# Mutating a minibinder against a CENP-V/GFA domain-containing protein

Our target is a CENP-V/GFA domain-containing protein.

Target sequence: MARARFLSMDRGTPTTRTPFTGACLCGAVRYSVSAPPLPLSTTVCNCKDCQRSSGSAFSVVVPVRTAALTVEGDALATFNTTGTDSDEVRDRKFCSTCGSQVLSVLAEAPEITWLKAGTLDDTSWVTPTMQVWGESAQPWTKKLIRRPRIKRGPPTAALRLSRPLLKALDRK

Starting minibinder: MSLKERLAEAQEDMPLFEKFYNNIEFPEDQKEDAKEIFKEFKEIEKRLKKAVKEDDDDEIKEAIEDFEDLLIDFFLLLMINN

Structure prediction before any mutation:
């Protein structure tokens, strides 16, 4: 059974000190997270909206509990989108001074905030574990990232189905 | 949540899980574990359908709990860095 195999594997310990922090490029927007991120939850998003908003082949995102997140800075601005690859409504937050994309929140799951991993002050623990929207991925990325690849991934389905895990991790 | 509310949620989530599972391309070193999880899912699905037909609340609760535990195992499989 897979469970006994999971329990015996050396999964590593993604070590995330709390509070952990991040900022936009110019420093005008800063955040602090008072709880560790969900274990092993760093995600590569290949959707077209992530490609366009980042100017890159994908975004790397880290989900945190919104209740543990404090964001400071008057330059934090919001761009609301309805997804090109889905009908998901998302607030994309960025620094209006320097343009850095900092985080996003799905309207359907506001209890989770998705930090842009490149804005973290300490990125040494960032290890992507899975990919979403693989059918939108630029072909060359297949050889670089060898993690489970969800072809069409509404983040909503994964968030809904992962609630038992989130509850098990939220012991307090 | 009442047992009725938990049952309704599981009945919505089980087809969603099957669709989601079938939408994933697993790397080779995870394929066997993924197949075992899906086999267990189908067994739990059968148990829940039987328990609902027989109006067996104790078995309904147990099957729902097993499904929730299976979802935990599944997302650990997706998220563990090998």

Nothing here is measured in a lab: structures and outcomes alike are computed predictions.

## 1. Asp13→His, Leu16→Pro, Met79→Leu

In the binder's first helix, Asp13 salt-bridges to target Arg160, while Leu16 rests against Ala157 and Leu161. In its third helix, Met79 touches target Leu40. Here is the call: predicted binding is sharply down.

No reliable pose emerges. Proline probably disrupts the helix, and histidine gives up the negative charge, but we cannot apportion blame. The starting design remains the parent.

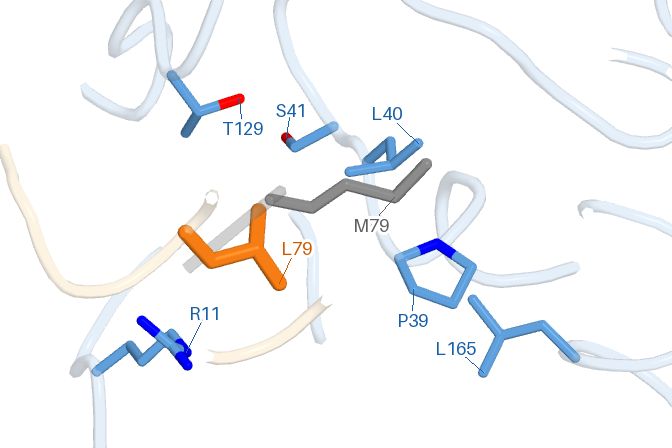
Met79→Leu near target Leu40 and Thr129, with the old side chain gray, the new one orange and target residues blue. These views use one predicted model apiece and draw its polar contacts as dashes; a bond that most other predictions lack is treated as absent in the text.

## 2. Glu36→Lys

Now we examine Glu36, in the binder's second helix, which has no lasting target contact. Predicted binding is essentially unaffected.

Lysine finds no partner either, which probably explains why the charge reversal is tolerated. We keep the parent.

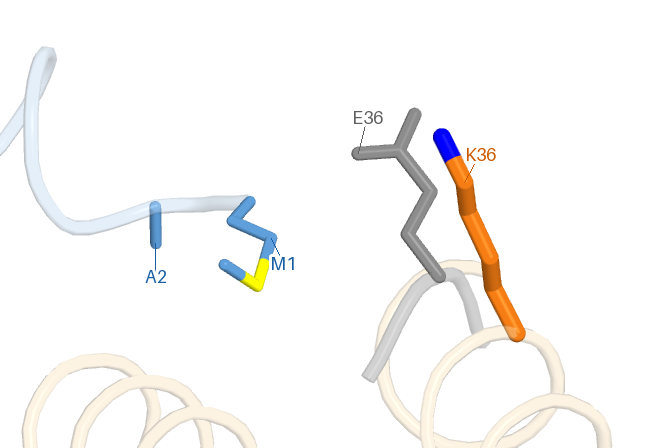
Glu36→Lys with target Met1 and Ala2.

## 3. Asp13→Ile, Leu16→Tyr, Asp73→Tyr, Phe75→Met

We revisit binder positions 13 and 16, adding Asp73, which pairs with target Arg3, and Phe75, which lies against Ala158, Leu161 and Ser162. Predicted affinity is severely compromised.

Again there is no trustworthy pose. Removing two acids that face arginines is a plausible cause, although the other mutations may contribute. The parent stays.

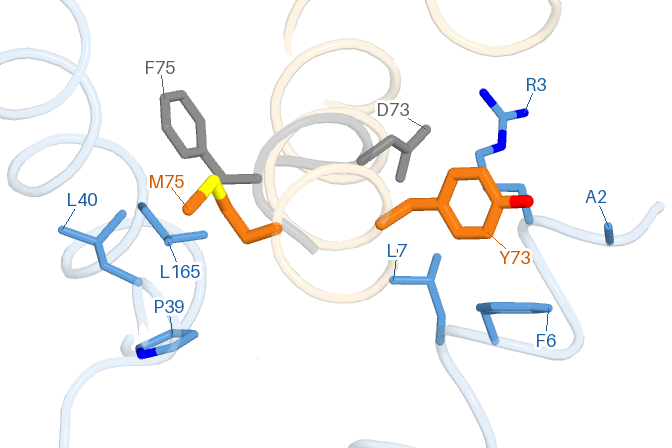
Phe75→Met and Asp73→Tyr with target residues including Arg3, Leu40 and Leu165.

## 4. Pro27→Leu

Pro27, in the loop after the binder's first helix, touches only target Pro148. The call is that predicted binding goes up.

Leucine lies along target Arg146, Arg147 and Pro148, and binder Glu25 gains a salt bridge to target Lys142. Arginine has a greasy stem beneath its charge, and the longer leucine probably exploits that surface. This becomes the parent.

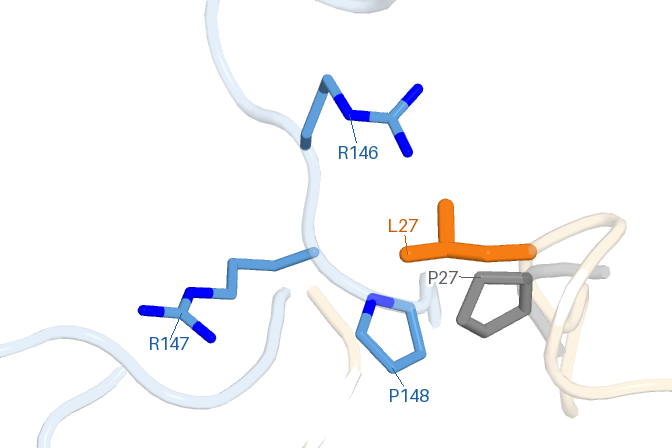
Pro27→Leu beside target Arg146, Arg147 and Pro148.

## 5. Met1→Gln, Leu16→Ala, Asn23→Ser, Ile80→Lys

The binder's Met1 has no steady partner, and its Leu16 touches target Ala157, Arg160 and Leu161. Asn23 hydrogen-bonds to the target backbone at Lys151 and Arg152, while Ile80 meets target Phe6 and Met9. Together, these mutations enhance predicted binding.

The pose shifts. Gln1 hydrogen-bonds to target Lys167, Ala16 keeps Ala157, and Ser23 and Lys80 only graze the target. Binder Glu9 also gains a salt bridge to Lys167, although Glu25 loses its own. A smaller residue 16 may let the helix settle differently, but no mutation is isolated. All four carry forward.

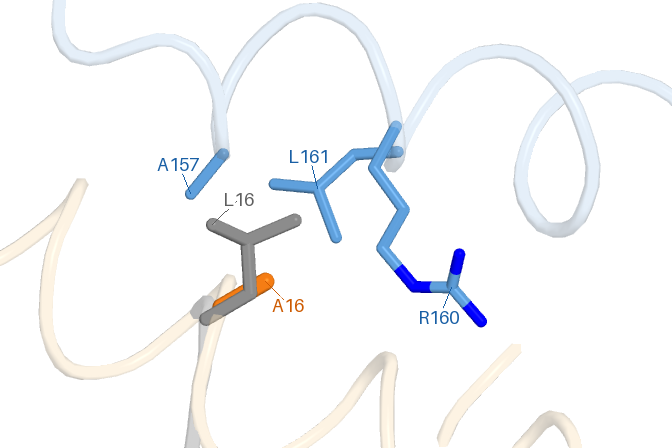
Leu16→Ala near target Ala157, Arg160 and Leu161, with the old binder laid onto the new pose.

## 6. Phe20→Leu

Phe20, in the binder's first helix, contacts target Met130, Ile150, Pro155, Ala158 and Leu161. Predicted affinity is improved.

Leucine retains only Met130, Pro155 and Ala158, so the gain does not come from touching more. Perhaps a compact, branched side chain fits this nonpolar patch more comfortably than a rigid ring. We adopt Leu20.

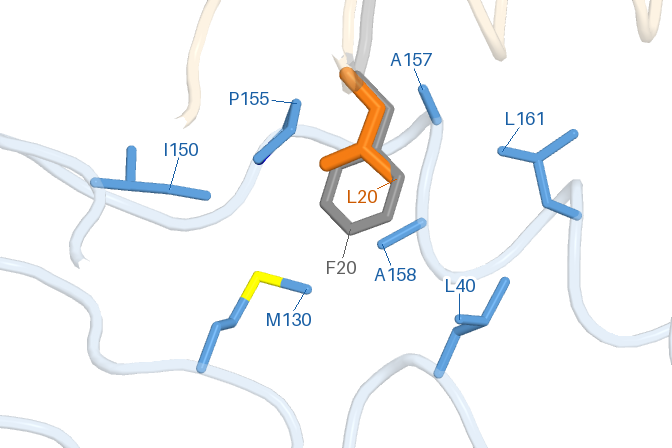
Phe20→Leu among target residues including Met130, Pro155 and Ala158.

## 7. Leu20→Phe, Leu27→Asn, Ile72→Val, Met79→Gly

Binder Leu20 and Leu27 hold the patches we just saw. In the third helix, Ile72 touches target Ala168, Leu169 and Lys172, and Met79 touches Pro14, Thr127 and Thr129. Here the call is a steep fall in predicted binding.

The pose moves and the links to target Lys167 disappear. Phe20 leaves Met130, Asn27 keeps only Pro148, Val72 slides to Pro164 and Leu165, and Gly79 scarcely reaches Thr129. Giving up two favorable leucines while trimming other nonpolar contacts probably adds up. The parent stands.

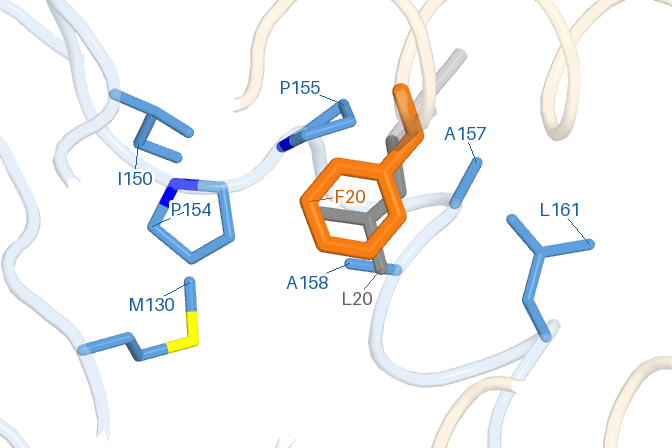
Leu20→Phe with target residues including Ile150, Pro155 and Leu161.

## 8. Ile24→Asn, Gln30→Val, Glu65→Lys

The binder's loop residue Ile24 sits against target Pro148 and Ile150, and Gln30 brushes Pro148. Glu65, in the third helix, touches target Arg171 and makes a backbone hydrogen bond with it. Predicted binding is greatly diminished.

No dependable pose remains. Asparagine puts a polar group on a greasy patch, and lysine brings positive charge toward an arginine; either could hurt. We discard all three.

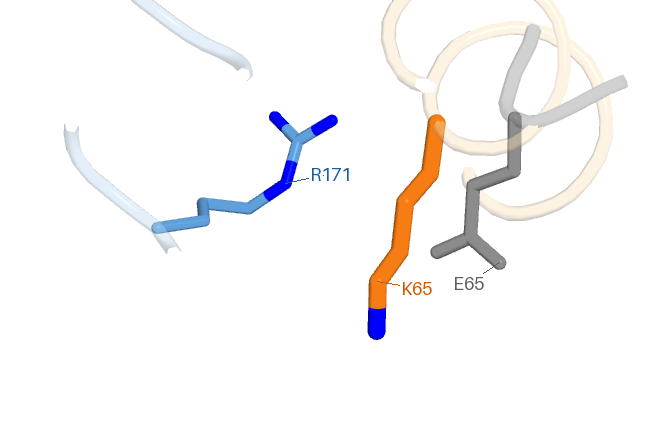
Glu65→Lys beside target Arg171.

## 9. Ile24→Ala

Here binder Ile24 changes alone, at its seat on target Pro148 and Ile150. Predicted affinity is badly compromised.

Alanine only skims target Arg149 and Ile150, and binder Leu20 loses Met130 and Pro155 as well. We can infer that isoleucine's nonpolar bulk anchors the loop and helps position its neighbors, which also fits the asparagine mutant. Ile24 stays.

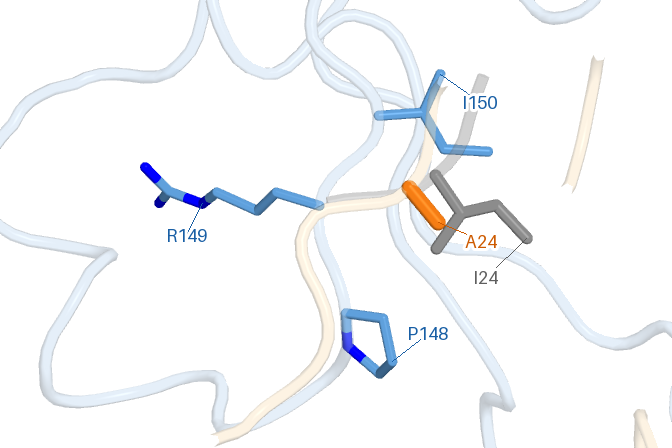
Ile24→Ala with target Pro148, Arg149 and Ile150.

## 10. Glu12→Ile, Asp13→Ala, Leu20→Asn

Binder Glu12 and Asp13 both salt-bridge to target Arg160, while Leu20 covers Met130, Pro155 and Ala158. The call: predicted binding is far down.

Ile12 still touches Arg160 but cannot pair with its charge, and Ala13 and Asn20 make only glancing contacts. The helix probably suffers from losing both electrostatic and hydrophobic support, though we cannot separate them. The parent is unchanged.

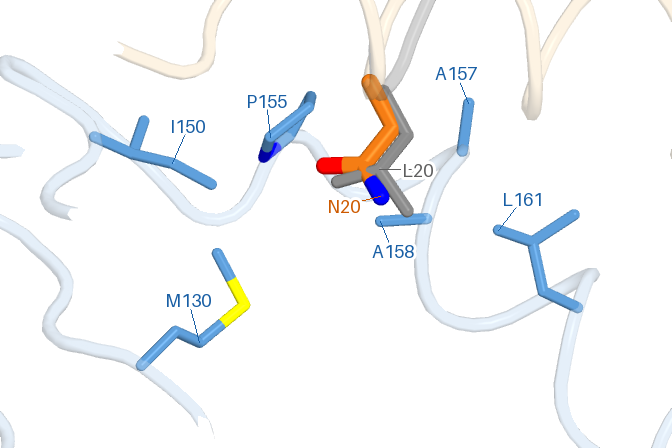
Leu20→Asn with target residues including Met130, Ala158 and Leu161.

## 11. Met14→Phe, Glu32→Lys, Phe75→Gln

Binder Met14 and Glu32 have no persistent target contacts. Phe75, in the third helix, now touches target Pro14, Pro39, Leu40, Thr129 and Leu165. This combination enhances predicted binding.

Phe14 and Lys32 remain off the interface. Gln75 packs against target Leu40 and Leu165 and hydrogen-bonds to the Leu40 backbone, something neither phenylalanine nor methionine can do in the same way. That bond is an attractive explanation, but the mutations arrive together. All three join the parent.

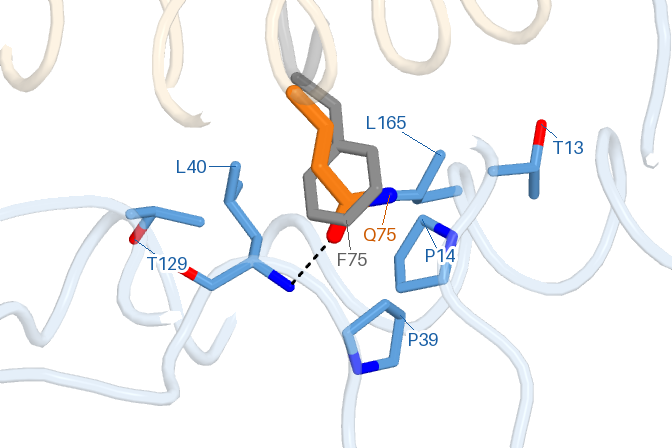
Phe75→Gln with target residues including Pro39, Leu40 and Leu165.

## 12. Asp29→Tyr, Glu45→Lys, Leu76→Asp

In the binder's second helix, Asp29 pairs with target Arg146, and Glu45 has no regular partner. In the third, Leu76 touches target Phe6 and Gly12. Predicted affinity is improved.

Tyr29 only brushes Arg146, and neither Lys45 nor Asp76 holds a contact. With a salt bridge and some packing gone, the contacts do not explain the gain. This mutant becomes the parent.

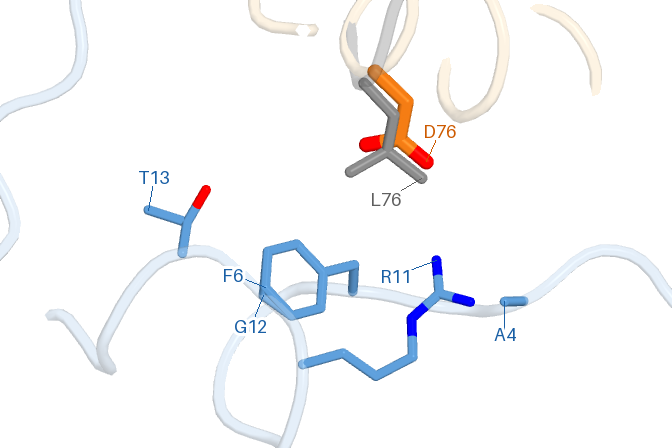
Leu76→Asp with target residues including Phe6, Arg11 and Gly12.

## 13. Ala16→Leu, Leu20→Phe, Ser23→Asn, Leu27→Pro

Four binder positions return to their starting residues. Ala16 currently touches target Ala157, Arg160 and Leu161, Ser23 skims Arg149 and Ile150, and both leucines hold their usual patches. The call is that predicted binding goes down.

Leu16 gains no partners, and Asn23 does not recover its hydrogen bonds. Phe20 touches more of the target but loses Pro155, while Pro27 loses Arg146. The decline agrees with the single mutants at 20 and 27, leaving the roles of 16 and 23 unresolved. We keep the parent.

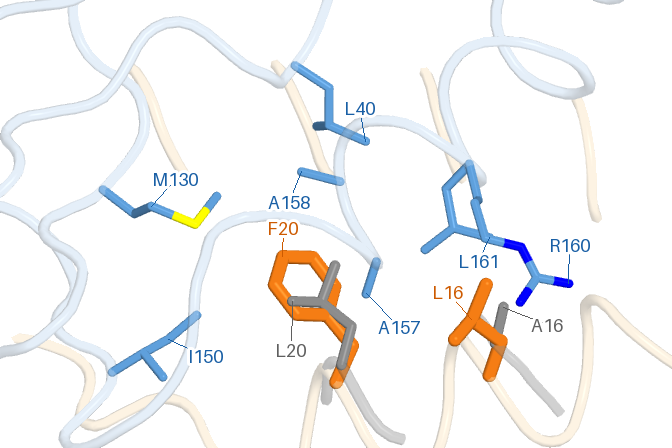
Leu20→Phe and Ala16→Leu with target residues including Met130, Ala157 and Leu161.

## 14. Glu9→Lys, Gln30→Phe, Glu68→Arg, Asp76→Tyr

Binder Glu9 salt-bridges to target Arg163 and Lys167, and Glu68 to Arg171. Gln30 rests on target Pro148, while Asp76 has no steady partner. Predicted binding is strongly diminished.

Phe30 keeps Pro148 and Tyr76 reaches target Arg11. However, Lys9 now faces Arg163, and Arg68 faces Lys167 and Arg171. Turning attraction into repulsion along this basic target helix is the likeliest cause, though it is not tested alone. None carries forward.

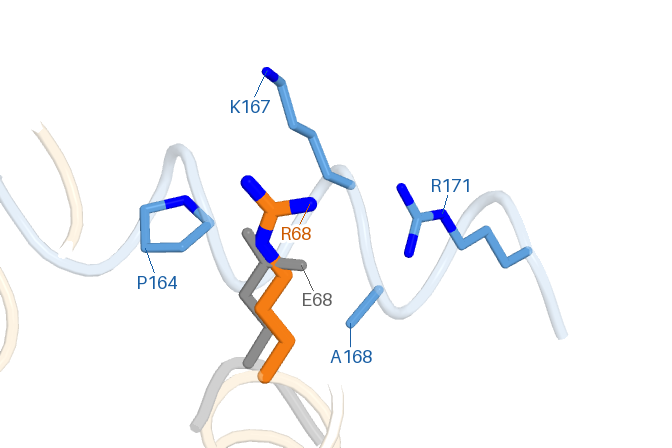
Glu68→Arg beside target Pro164, Lys167, Ala168 and Arg171.

## 15. Glu25→Asp

Glu25, in the binder's loop, makes a backbone-to-backbone hydrogen bond with target Arg149. Predicted affinity is essentially unaltered.

Aspartate keeps that bond and the same charge, so the shorter side chain probably matters little. The parent retains Glu25.

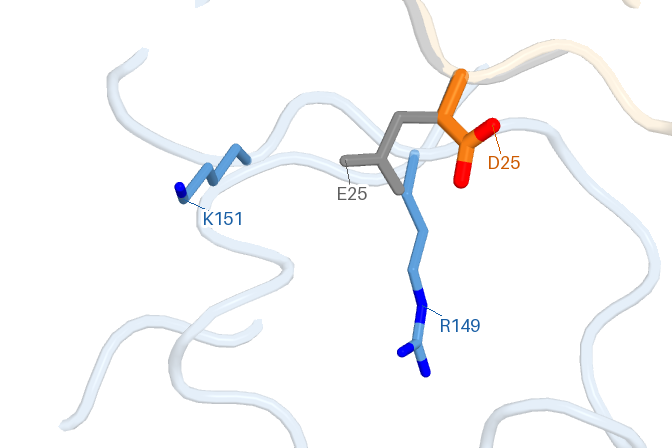
Glu25→Asp with target Arg149 and Lys151.

## What this target wants

Our best design is mutant 12, which also carries the mutations from mutants 4, 5, 6 and 11. Its modelled interface is confident, and it is predicted to bind far better than the start.

Final sequence: QSLKERLAEAQEDFPAFEKLYNSIEFLEYQKKDAKEIFKEFKEIKKRLKKAVKEDDDDEIKEAIEDFEDLLIDFQDLLMKNN

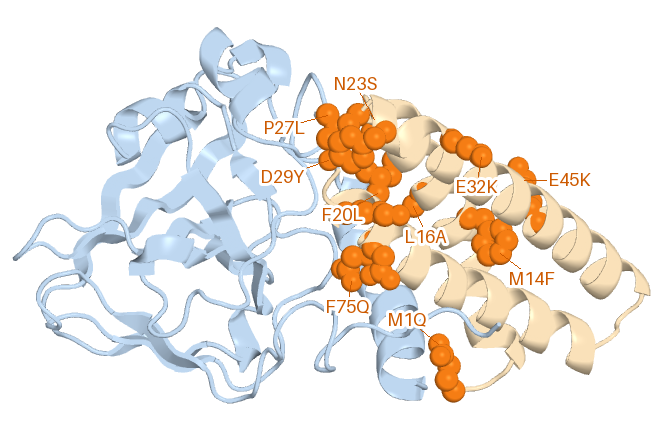
The final complex, with the target pale blue, the binder pale orange and side chains that differ from the start as orange spheres.

The predictions favor aliphatic side chains at three binder positions: Leu20 against target Met130, Pro155 and Ala158; Ile24 against Pro148 and Ile150; and Leu27 along Arg146 to Pro148. Each is supported by a single mutation.

They also favor acids facing the target's basic helix: binder Glu9 toward Arg163 and Lys167, Glu12 and Asp13 toward Arg160, and Glu68 toward Arg171. Between these charges, binder Phe17, Leu71 and Ile72 cover target Leu161, Leu165 and Leu169. Small Ala16 and hydrogen-bonding Gln75 accompany gains, but this evidence, like that for the acids, comes from combined mutations.

The predictions argue against shrinking binder position 24, or restoring phenylalanine at 20 or proline at 27. More tentatively, avoid proline within the first helix, polar residues at 20, 24 or 27, and removing or reversing the acids that face the target's basic helix.